Tuning a minibinder against a bacterial transposase domain

The starting design is a 64-residue minibinder with three helices, all of which lie against its target, a bacterial transposase IS200-like domain-containing protein.

Target sequence: MLDRSMNTLPAHLITWTTYGTWLPGDERGSFVDDRIEGPGRSRAKPKLEASARSKATQSVIKLSDEARNIVDQAIREHAAHKGWTLIALNVRTNHVHLVISGGPSPERVMNEMKSWATRALRSGGLYGADQKVWTRHGSTRHVHTDASLRRAVSYVLNEQ

Starting binder: MTESEFRDAVDRIKDAFFFGGPKSVSPSTVEYYYEIAEDLPDLDPEYREYALDLFEDIYAELVA

Predicted structure:
Amino acid sequence: MLDRSMNTLPAHLITWTTYGTWLPGDERGSFVDDRIEGPGRSRAKPKLEASARSKATQSVIKLSDEARNIVDQAIREHAAHKGWTLIALNVRTNHVHLVISGGPSPERVMNEMKSWATRALRSGGLYGADQKVWTRHGSTRHVHTDASLRRAVSYVLNEQ
Amino acid sequence: MTESEFRDAVDRIKDAFFFGGPKSVSPSTVEYYYEIAEDLPDLDPEYREYALDLFEDIYAELVA
């Protein structure tokens, strides 16, 4: 493990969700705002409320067993095609976790994986061209040490 | 607020929301940083659009 870990660092822990899903809270999950003004004074509030109303149209996506298998395969094939080292992968009904090294920025890796997975799902007839499959955003983390790599891999493989 | 400080805040808000869900960030916090995203001079236009879109997505979930 240790000698293989030296060949795989730095790595990235990448997580994203299906449309309409946010991950359960964890230790990173709070931002405190100490500059709150009272409601109704914000110039942004009317714009944000209008945007929110326009977004409430598509149901939450949950991946069937078939969809999960297609996504898993697409990710593995794309990593192999690009020469990226896929260290761990777990495709769940409502999110994807992976640990990967050897690629470009983690955000670009995430976006390429989402694209290829979406293409595979649509080619399989599981989702329409106008359906959003994934939440637009996700989490990317740098993994720099053997200890953090072991924790990231355990998180991916054991997260329920 | 400097561009560097703003980018750091965006990253922290994104992670807080993504891992903490709708209780992790207040709507007023998102409103505050949305205005900064609109007003910050010399911010890269592509990054500005990214930040505005992110805050719109977060806000929609907070008020749903």

The binder's first helix meets the target around Phe31 and Ser139, its second runs along the target from Ser42 to Leu48, and its third reaches across to Lys55, Arg136 and His137. The structures and binding outcomes here are all predictions, with no measured affinities behind them. Each candidate adds mutations to the parent sequence, the best design so far, and is compared with it.

What does F19Y+E31H do? In the binder's first helix, Phe19 rests against target Leu23, Asp26, Arg28 and Ser139, while in the second, Glu31 lies along target Ser42, Lys45 and Leu48. Predicted binding is sharply reduced. The candidate has no reliable placement on the target, and this pair alone cannot tell us which mutation is responsible.

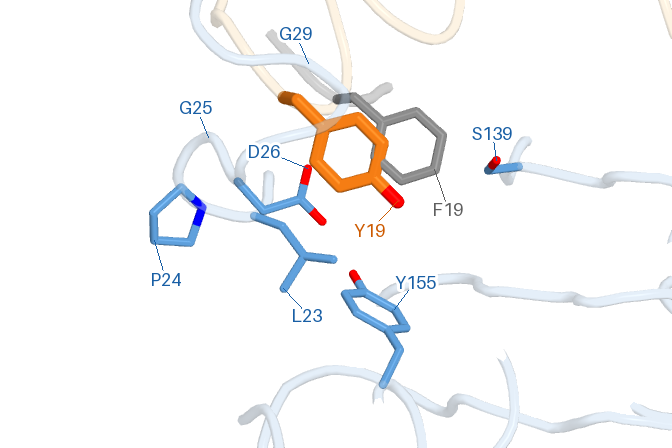
F19Y near target Leu23, Asp26 and Ser139, with the old side chain in gray, the new one in orange and target residues in blue. Dashes in these pictures mark polar contacts in a single prediction; the text goes by what most predictions agree on, which may be fewer bonds.

How about K14Q, where the first helix's lysine only grazes target Gly138? Predicted binding is essentially unchanged. Gln14 reaches target His137 and hydrogen-bonds to the Gly138 backbone, but binder Asp57 loses its hydrogen bond to His137, so gain and loss may cancel.

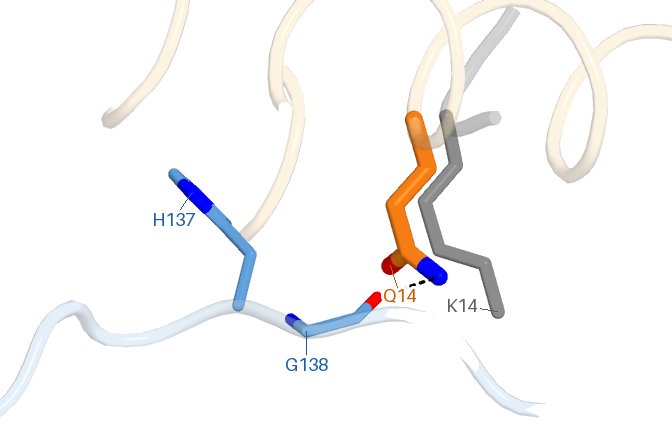
K14Q beside target His137 and Gly138.

Does S26T make a difference? Ser26 sits in a binder loop and has no lasting contact with the target. The swap leaves predicted binding about where it was. Threonine makes no lasting contact either, so its extra methyl group probably has little to act on.

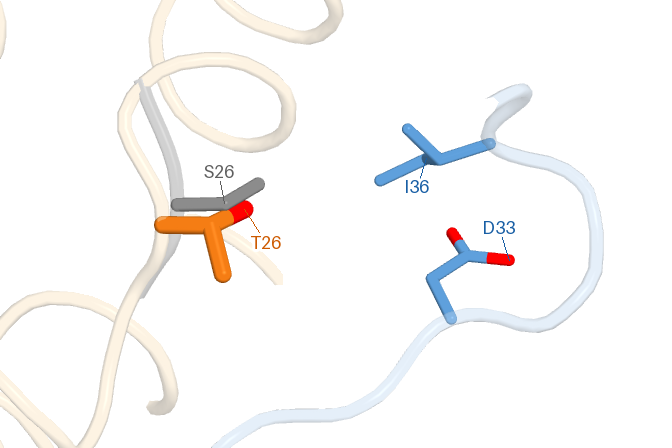
S26T with target Asp33 and Ile36.

What happens with F19Y alone, which adds a hydroxyl to the ring lying against target Leu23, Asp26, Arg28 and Ser139? Predicted binding is more or less unchanged. Tyr19 keeps Leu23 and Ser139, lets go of the other two, and forms a backbone hydrogen bond with target Gly25. Since tyrosine is tolerated, the earlier loss points to E31H, alone or in combination.

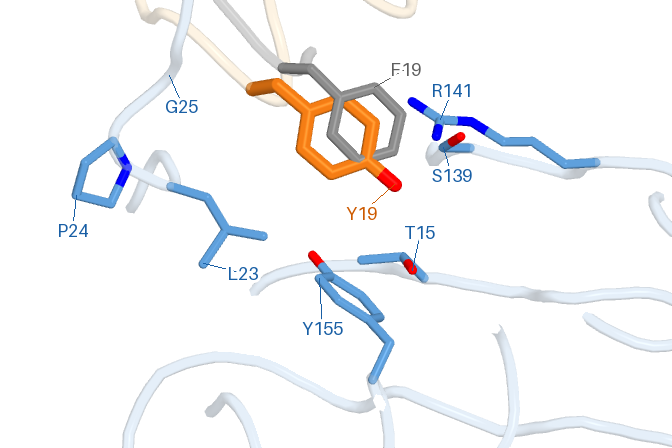
F19Y among target Leu23, Gly25, Ser139 and Arg141.

And F19E, which replaces that same ring between target Leu23 and Ser139 with an acid? Predicted binding is greatly improved, and this becomes the parent sequence. Glu19 hydrogen-bonds to target Ser139 and forms a salt bridge with Arg141. Binder Asp15 also gains hydrogen bonds, to Ser139 and the Thr140 backbone. Despite a few contacts lost elsewhere, the site seems better served by a negative charge, which can pair with arginine as neither aromatic ring can.

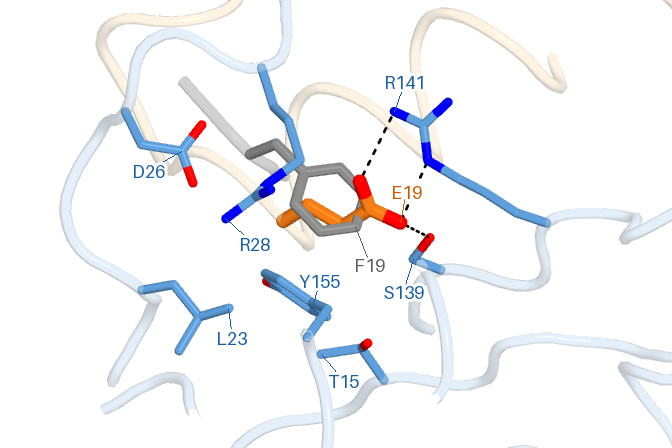
F19E with target Leu23, Arg28, Ser139 and Arg141.

How does R12H+F55Y fare? Arg12, in the binder's first helix, leans on target Phe31, and Phe55, in the third, just brushes target Leu48. The pair leaves predicted binding much reduced. His12 has no stable contact, Tyr55 stays marginal, and the binder's hold around target Gly25, Ser139 and Arg141 loosens. Arginine's long side chain may cover Phe31 better than histidine can, though F55Y could contribute too.

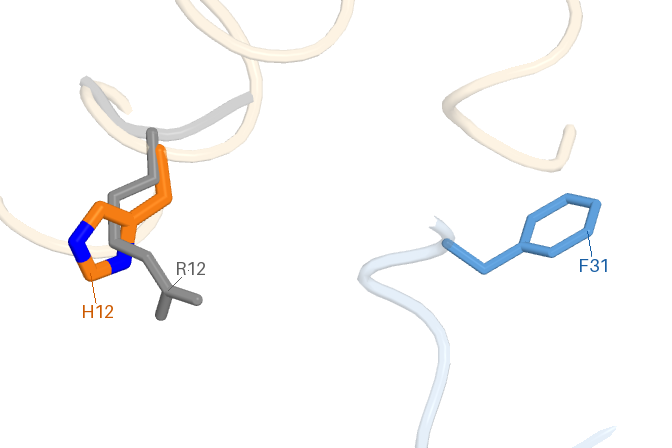
R12H next to target Phe31.

What comes of E19R+G21A? Binder Glu19 pairs with target Arg141 and Ser139, while the loop residue Gly21 skims target Trp22 and Leu23. Here predicted binding is strongly reduced. Arg19 puts a positive charge near Arg141, and binder Lys14 and Asp15 lose their hydrogen bonds to target Thr140. Ala21 only skims target Gly25 and Asp26. Charge repulsion fits the other results at position 19, but the alanine's share is unknown.

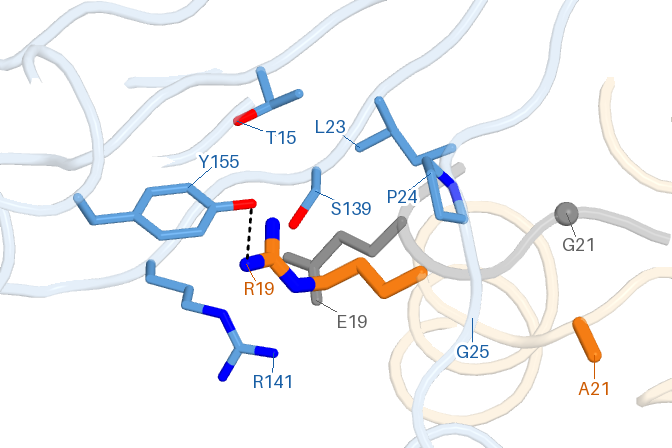
E19R and G21A with target Leu23, Gly25, Ser139 and Arg141.

What about V25L, at a binder loop residue that makes only glancing contact with target Phe31? Predicted binding is heavily reduced, and no dependable bound arrangement emerges. The old contact does not explain so large an effect. Possibly leucine disturbs the loop, where neighboring Ser24 makes a backbone hydrogen bond to Phe31.

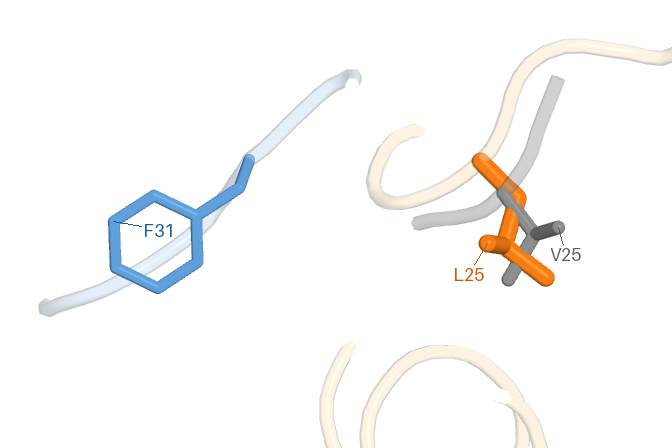
V25L beside target Phe31.

Where does L54P+A60S lead? Both sit in the binder's third helix, Leu54 against target His137 and Ala60 against target Ala52 and Lys55. The result is greatly reduced predicted binding, with no trustworthy model of the complex. Proline lacks the backbone NH that a helix needs, making it the likelier cause, although serine is not tested separately.

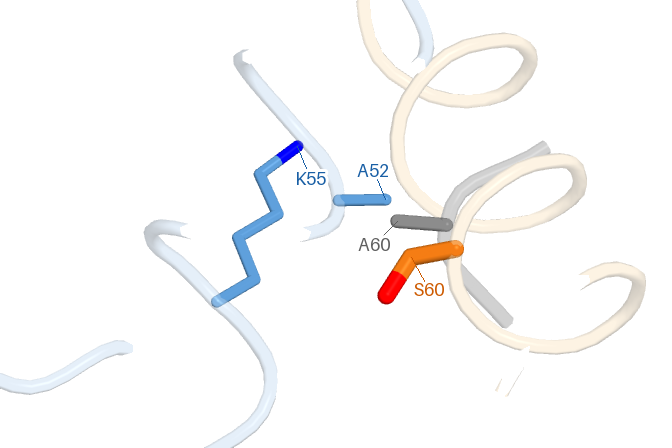
A60S with target Ala52 and Lys55.

What is the effect of D15Y+F18W in the first helix? Binder Asp15 hydrogen-bonds to target Ser139 and Thr140, and Phe18 lies along target His137, Gly138 and Ser139. Predicted binding is reduced by a wide margin. Tyr15 still bonds to Thr140, and Trp18 reaches target Thr17 and Leu23 while leaving His137. However, positions 15 and 19 both lose their hydrogen bonds to Ser139, suggesting that the added bulk unsettles this polar network.

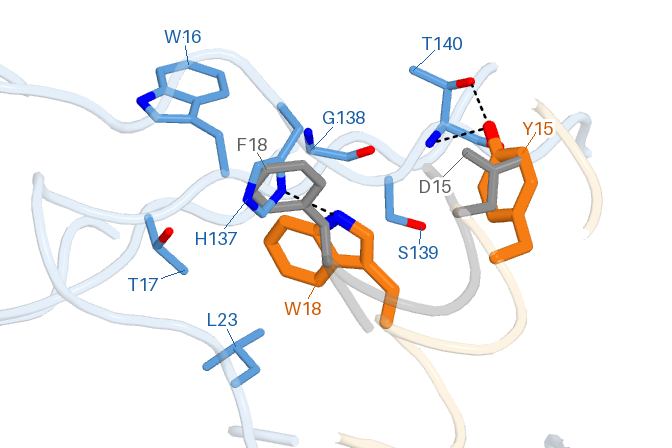
F18W and D15Y among target Thr17, Leu23, His137, Ser139 and Thr140.

How does the binder respond to F18L+S28G? Phe18 covers target His137 through Ser139, and Ser28, in the second helix, is in faint contact with target Ile36. Predicted binding is again much reduced, and the binder cannot be placed with confidence. Leucine may cover the target less well than a flat ring, or glycine may weaken the helix.

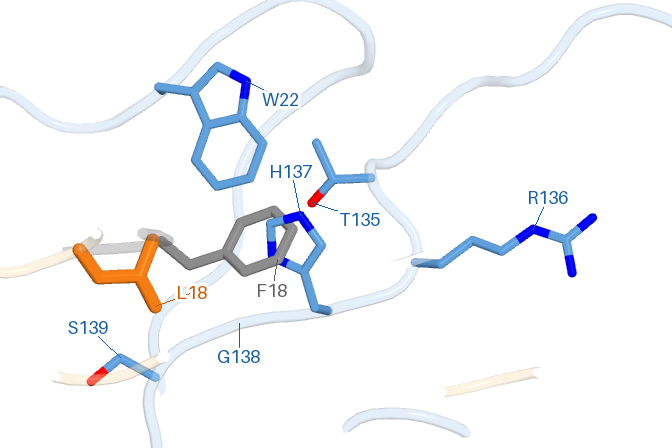
F18L with target Thr135, His137, Gly138 and Ser139.

What does F18Y+E61A bring? Binder Phe18 lies on the same His137 to Ser139 stretch, and Glu61, near the end of the third helix, touches target Trp22. Predicted binding is improved, and both mutations join the parent sequence. Tyr18 keeps the old contacts and adds target Thr135, while Ala61 has no consistent contact in this model. The ring's slightly longer reach may help, as may removing an acid beside tryptophan, but the two cannot be separated.

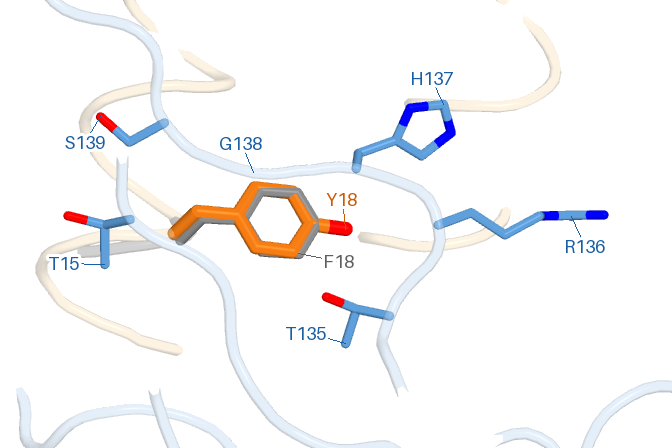
F18Y with target Thr135, His137, Gly138 and Ser139.

What follows from R12A+T29L? Binder Arg12 and the second helix's Thr29 both touch target Phe31, and Thr29 also meets Ile36. Predicted binding is sharply reduced. Ala12 is left with fleeting contacts, Leu29 meets target Val32, Asp33 and Ile36, and binder Ser24 switches its backbone hydrogen bond from Phe31 to Val32. Binder Ile13 leaves Phe31 too, so this part of the interface seems to slip out of register.

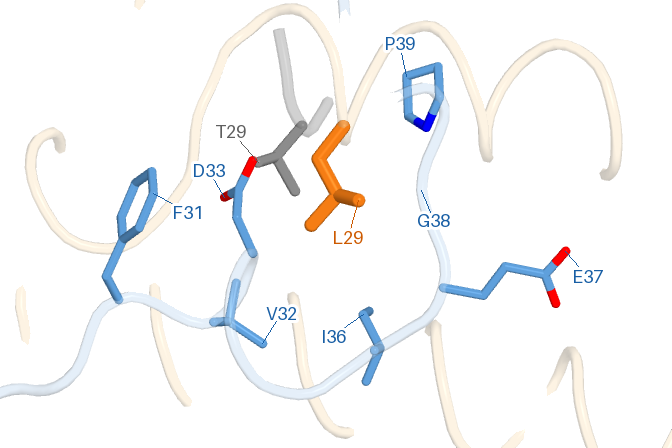
T29L with target Phe31, Val32, Asp33 and Ile36.

How about G20R+S28V? Gly20, closing the binder's first helix, shares a backbone hydrogen bond with target Gly25, and Ser28 hovers near target Ile36, Gly38 and Pro39. Together the mutations leave predicted binding strongly reduced. Arg20 bonds to the target's Gly29 backbone instead and brings positive charge close to Arg141, while Val28 remains peripheral. Repulsion or the loss of glycine's flexibility could be at work, though valine may also matter.

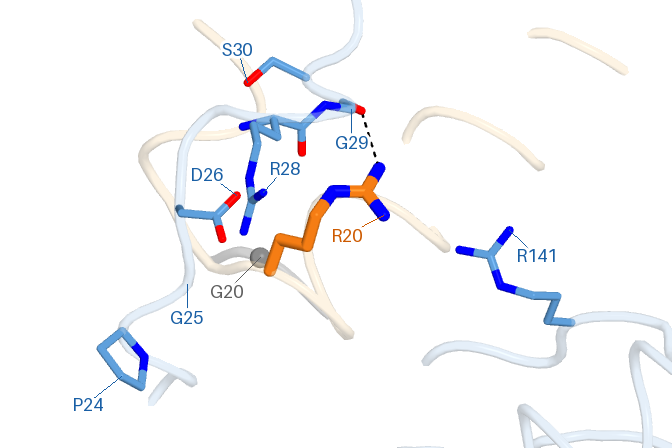
G20R with target Gly25, Gly29 and Arg141.

What do the third-helix mutations E46D+D57E do? Binder Glu46 has no regular target contact, whereas Asp57 forms salt bridges with target Lys55 and Arg136 and touches His137. Predicted binding is improved, so the parent sequence takes both. Asp46 stays off the interface. Glu57 gives up the salt bridges but lies along target Thr135 to His137, hydrogen-bonding to the backbone of Arg136 and His137, and binder Asp53 and Leu54 gain contacts with His137. Glutamate's extra length is a plausible cause, though it is not tested alone.

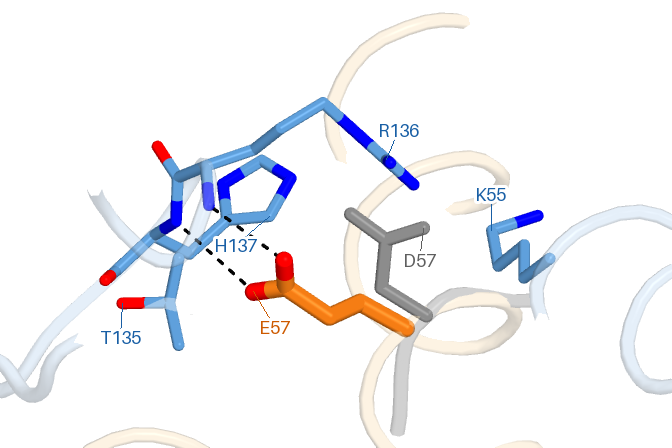
D57E with target Lys55, Thr135, Arg136 and His137.

Does Y32L+E56L change things? In the binder's second helix, Tyr32 rests on target Ile36, and in the third, Glu56 touches target Ser51 and pairs with Lys55. Predicted binding is roughly unchanged. Both leucines make only light contact, and binder Thr29 also loses Ile36, which suggests that these contacts and the salt bridge are dispensable.

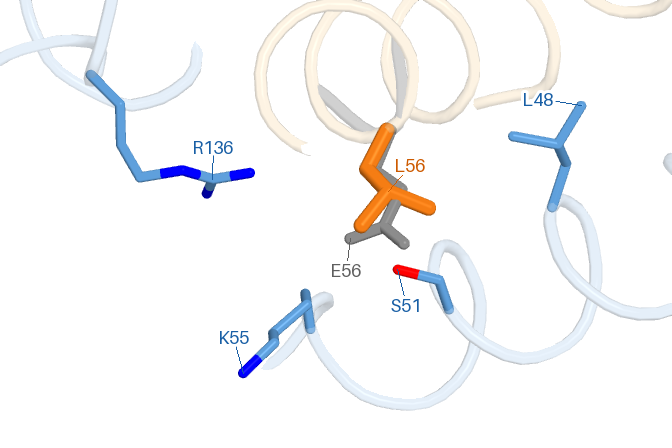
E56L with target Leu48, Ser51, Lys55 and Arg136.

What happens with E31Q+Y34L, both in the second helix? Binder Glu31 lies along target Ser42, Lys45 and Leu48, and Tyr34 covers target Ala44 and Leu48. Predicted binding is greatly reduced, with no convincing bound position. As with E31H, an acid near Lys45 is gone, but losing the tyrosine ring could matter as much.

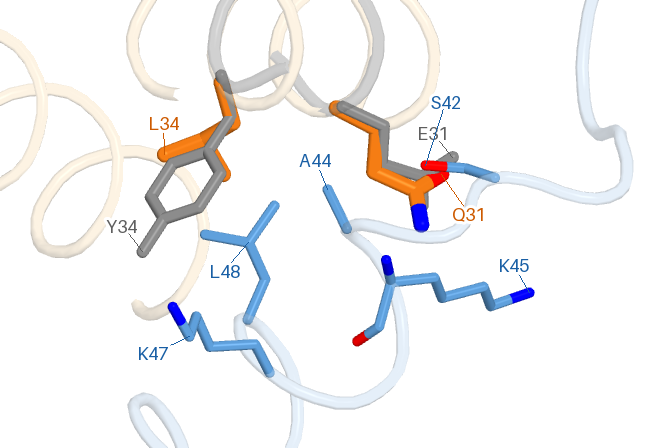
E31Q and Y34L, laid onto the earlier design's pose, with target Ser42, Ala44, Lys45 and Leu48.

The best design overall carries F18Y+F19E+E46D+D57E+E61A. Its predicted binding is greatly improved over the start, and its modelled interface is confident. In this model, binder Glu19 also pairs with target Arg28, and Ala61 touches target Trp22.

Final binder: MTESEFRDAVDRIKDAFYEGGPKSVSPSTVEYYYEIAEDLPDLDPDYREYALDLFEEIYAALVA

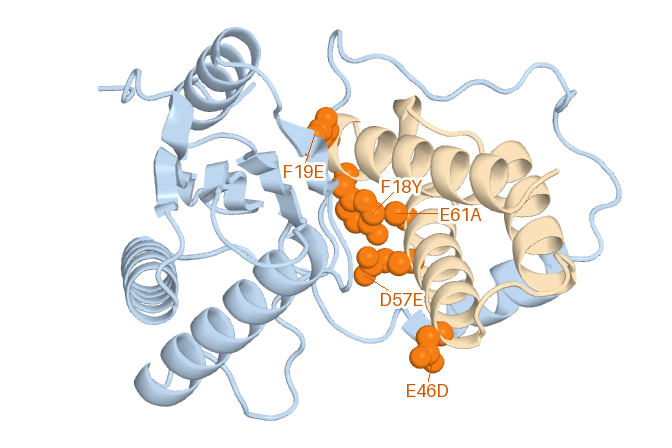
The final complex, with the target in pale blue, the binder in pale orange and side chains that differ from the start as orange spheres.

For this target, the predictions most clearly favor an acid at binder position 19, facing target Arg28, Ser139 and Arg141. They also favor keeping Asp15 beside it, with tyrosine at 18 and glutamate at 57 along target Thr135 to Ser139, though the support for these comes from paired mutations. Binder Arg12, Ile13, Ser24 and Thr29 hold target Phe31, and Glu31 and Tyr34 cover target Leu48. The acids at binder positions 35, 38 and 39 pair with target Arg43 throughout the starting and final models but remain untested.

Binder positions 14, 26, 32 and 56 appear to allow some freedom. The predictions argue against leucine at 25 and, less directly, against positive charge at 19 or 20, extra bulk at 15 and 18 together, proline in the third helix, and replacing Arg12 or Glu31.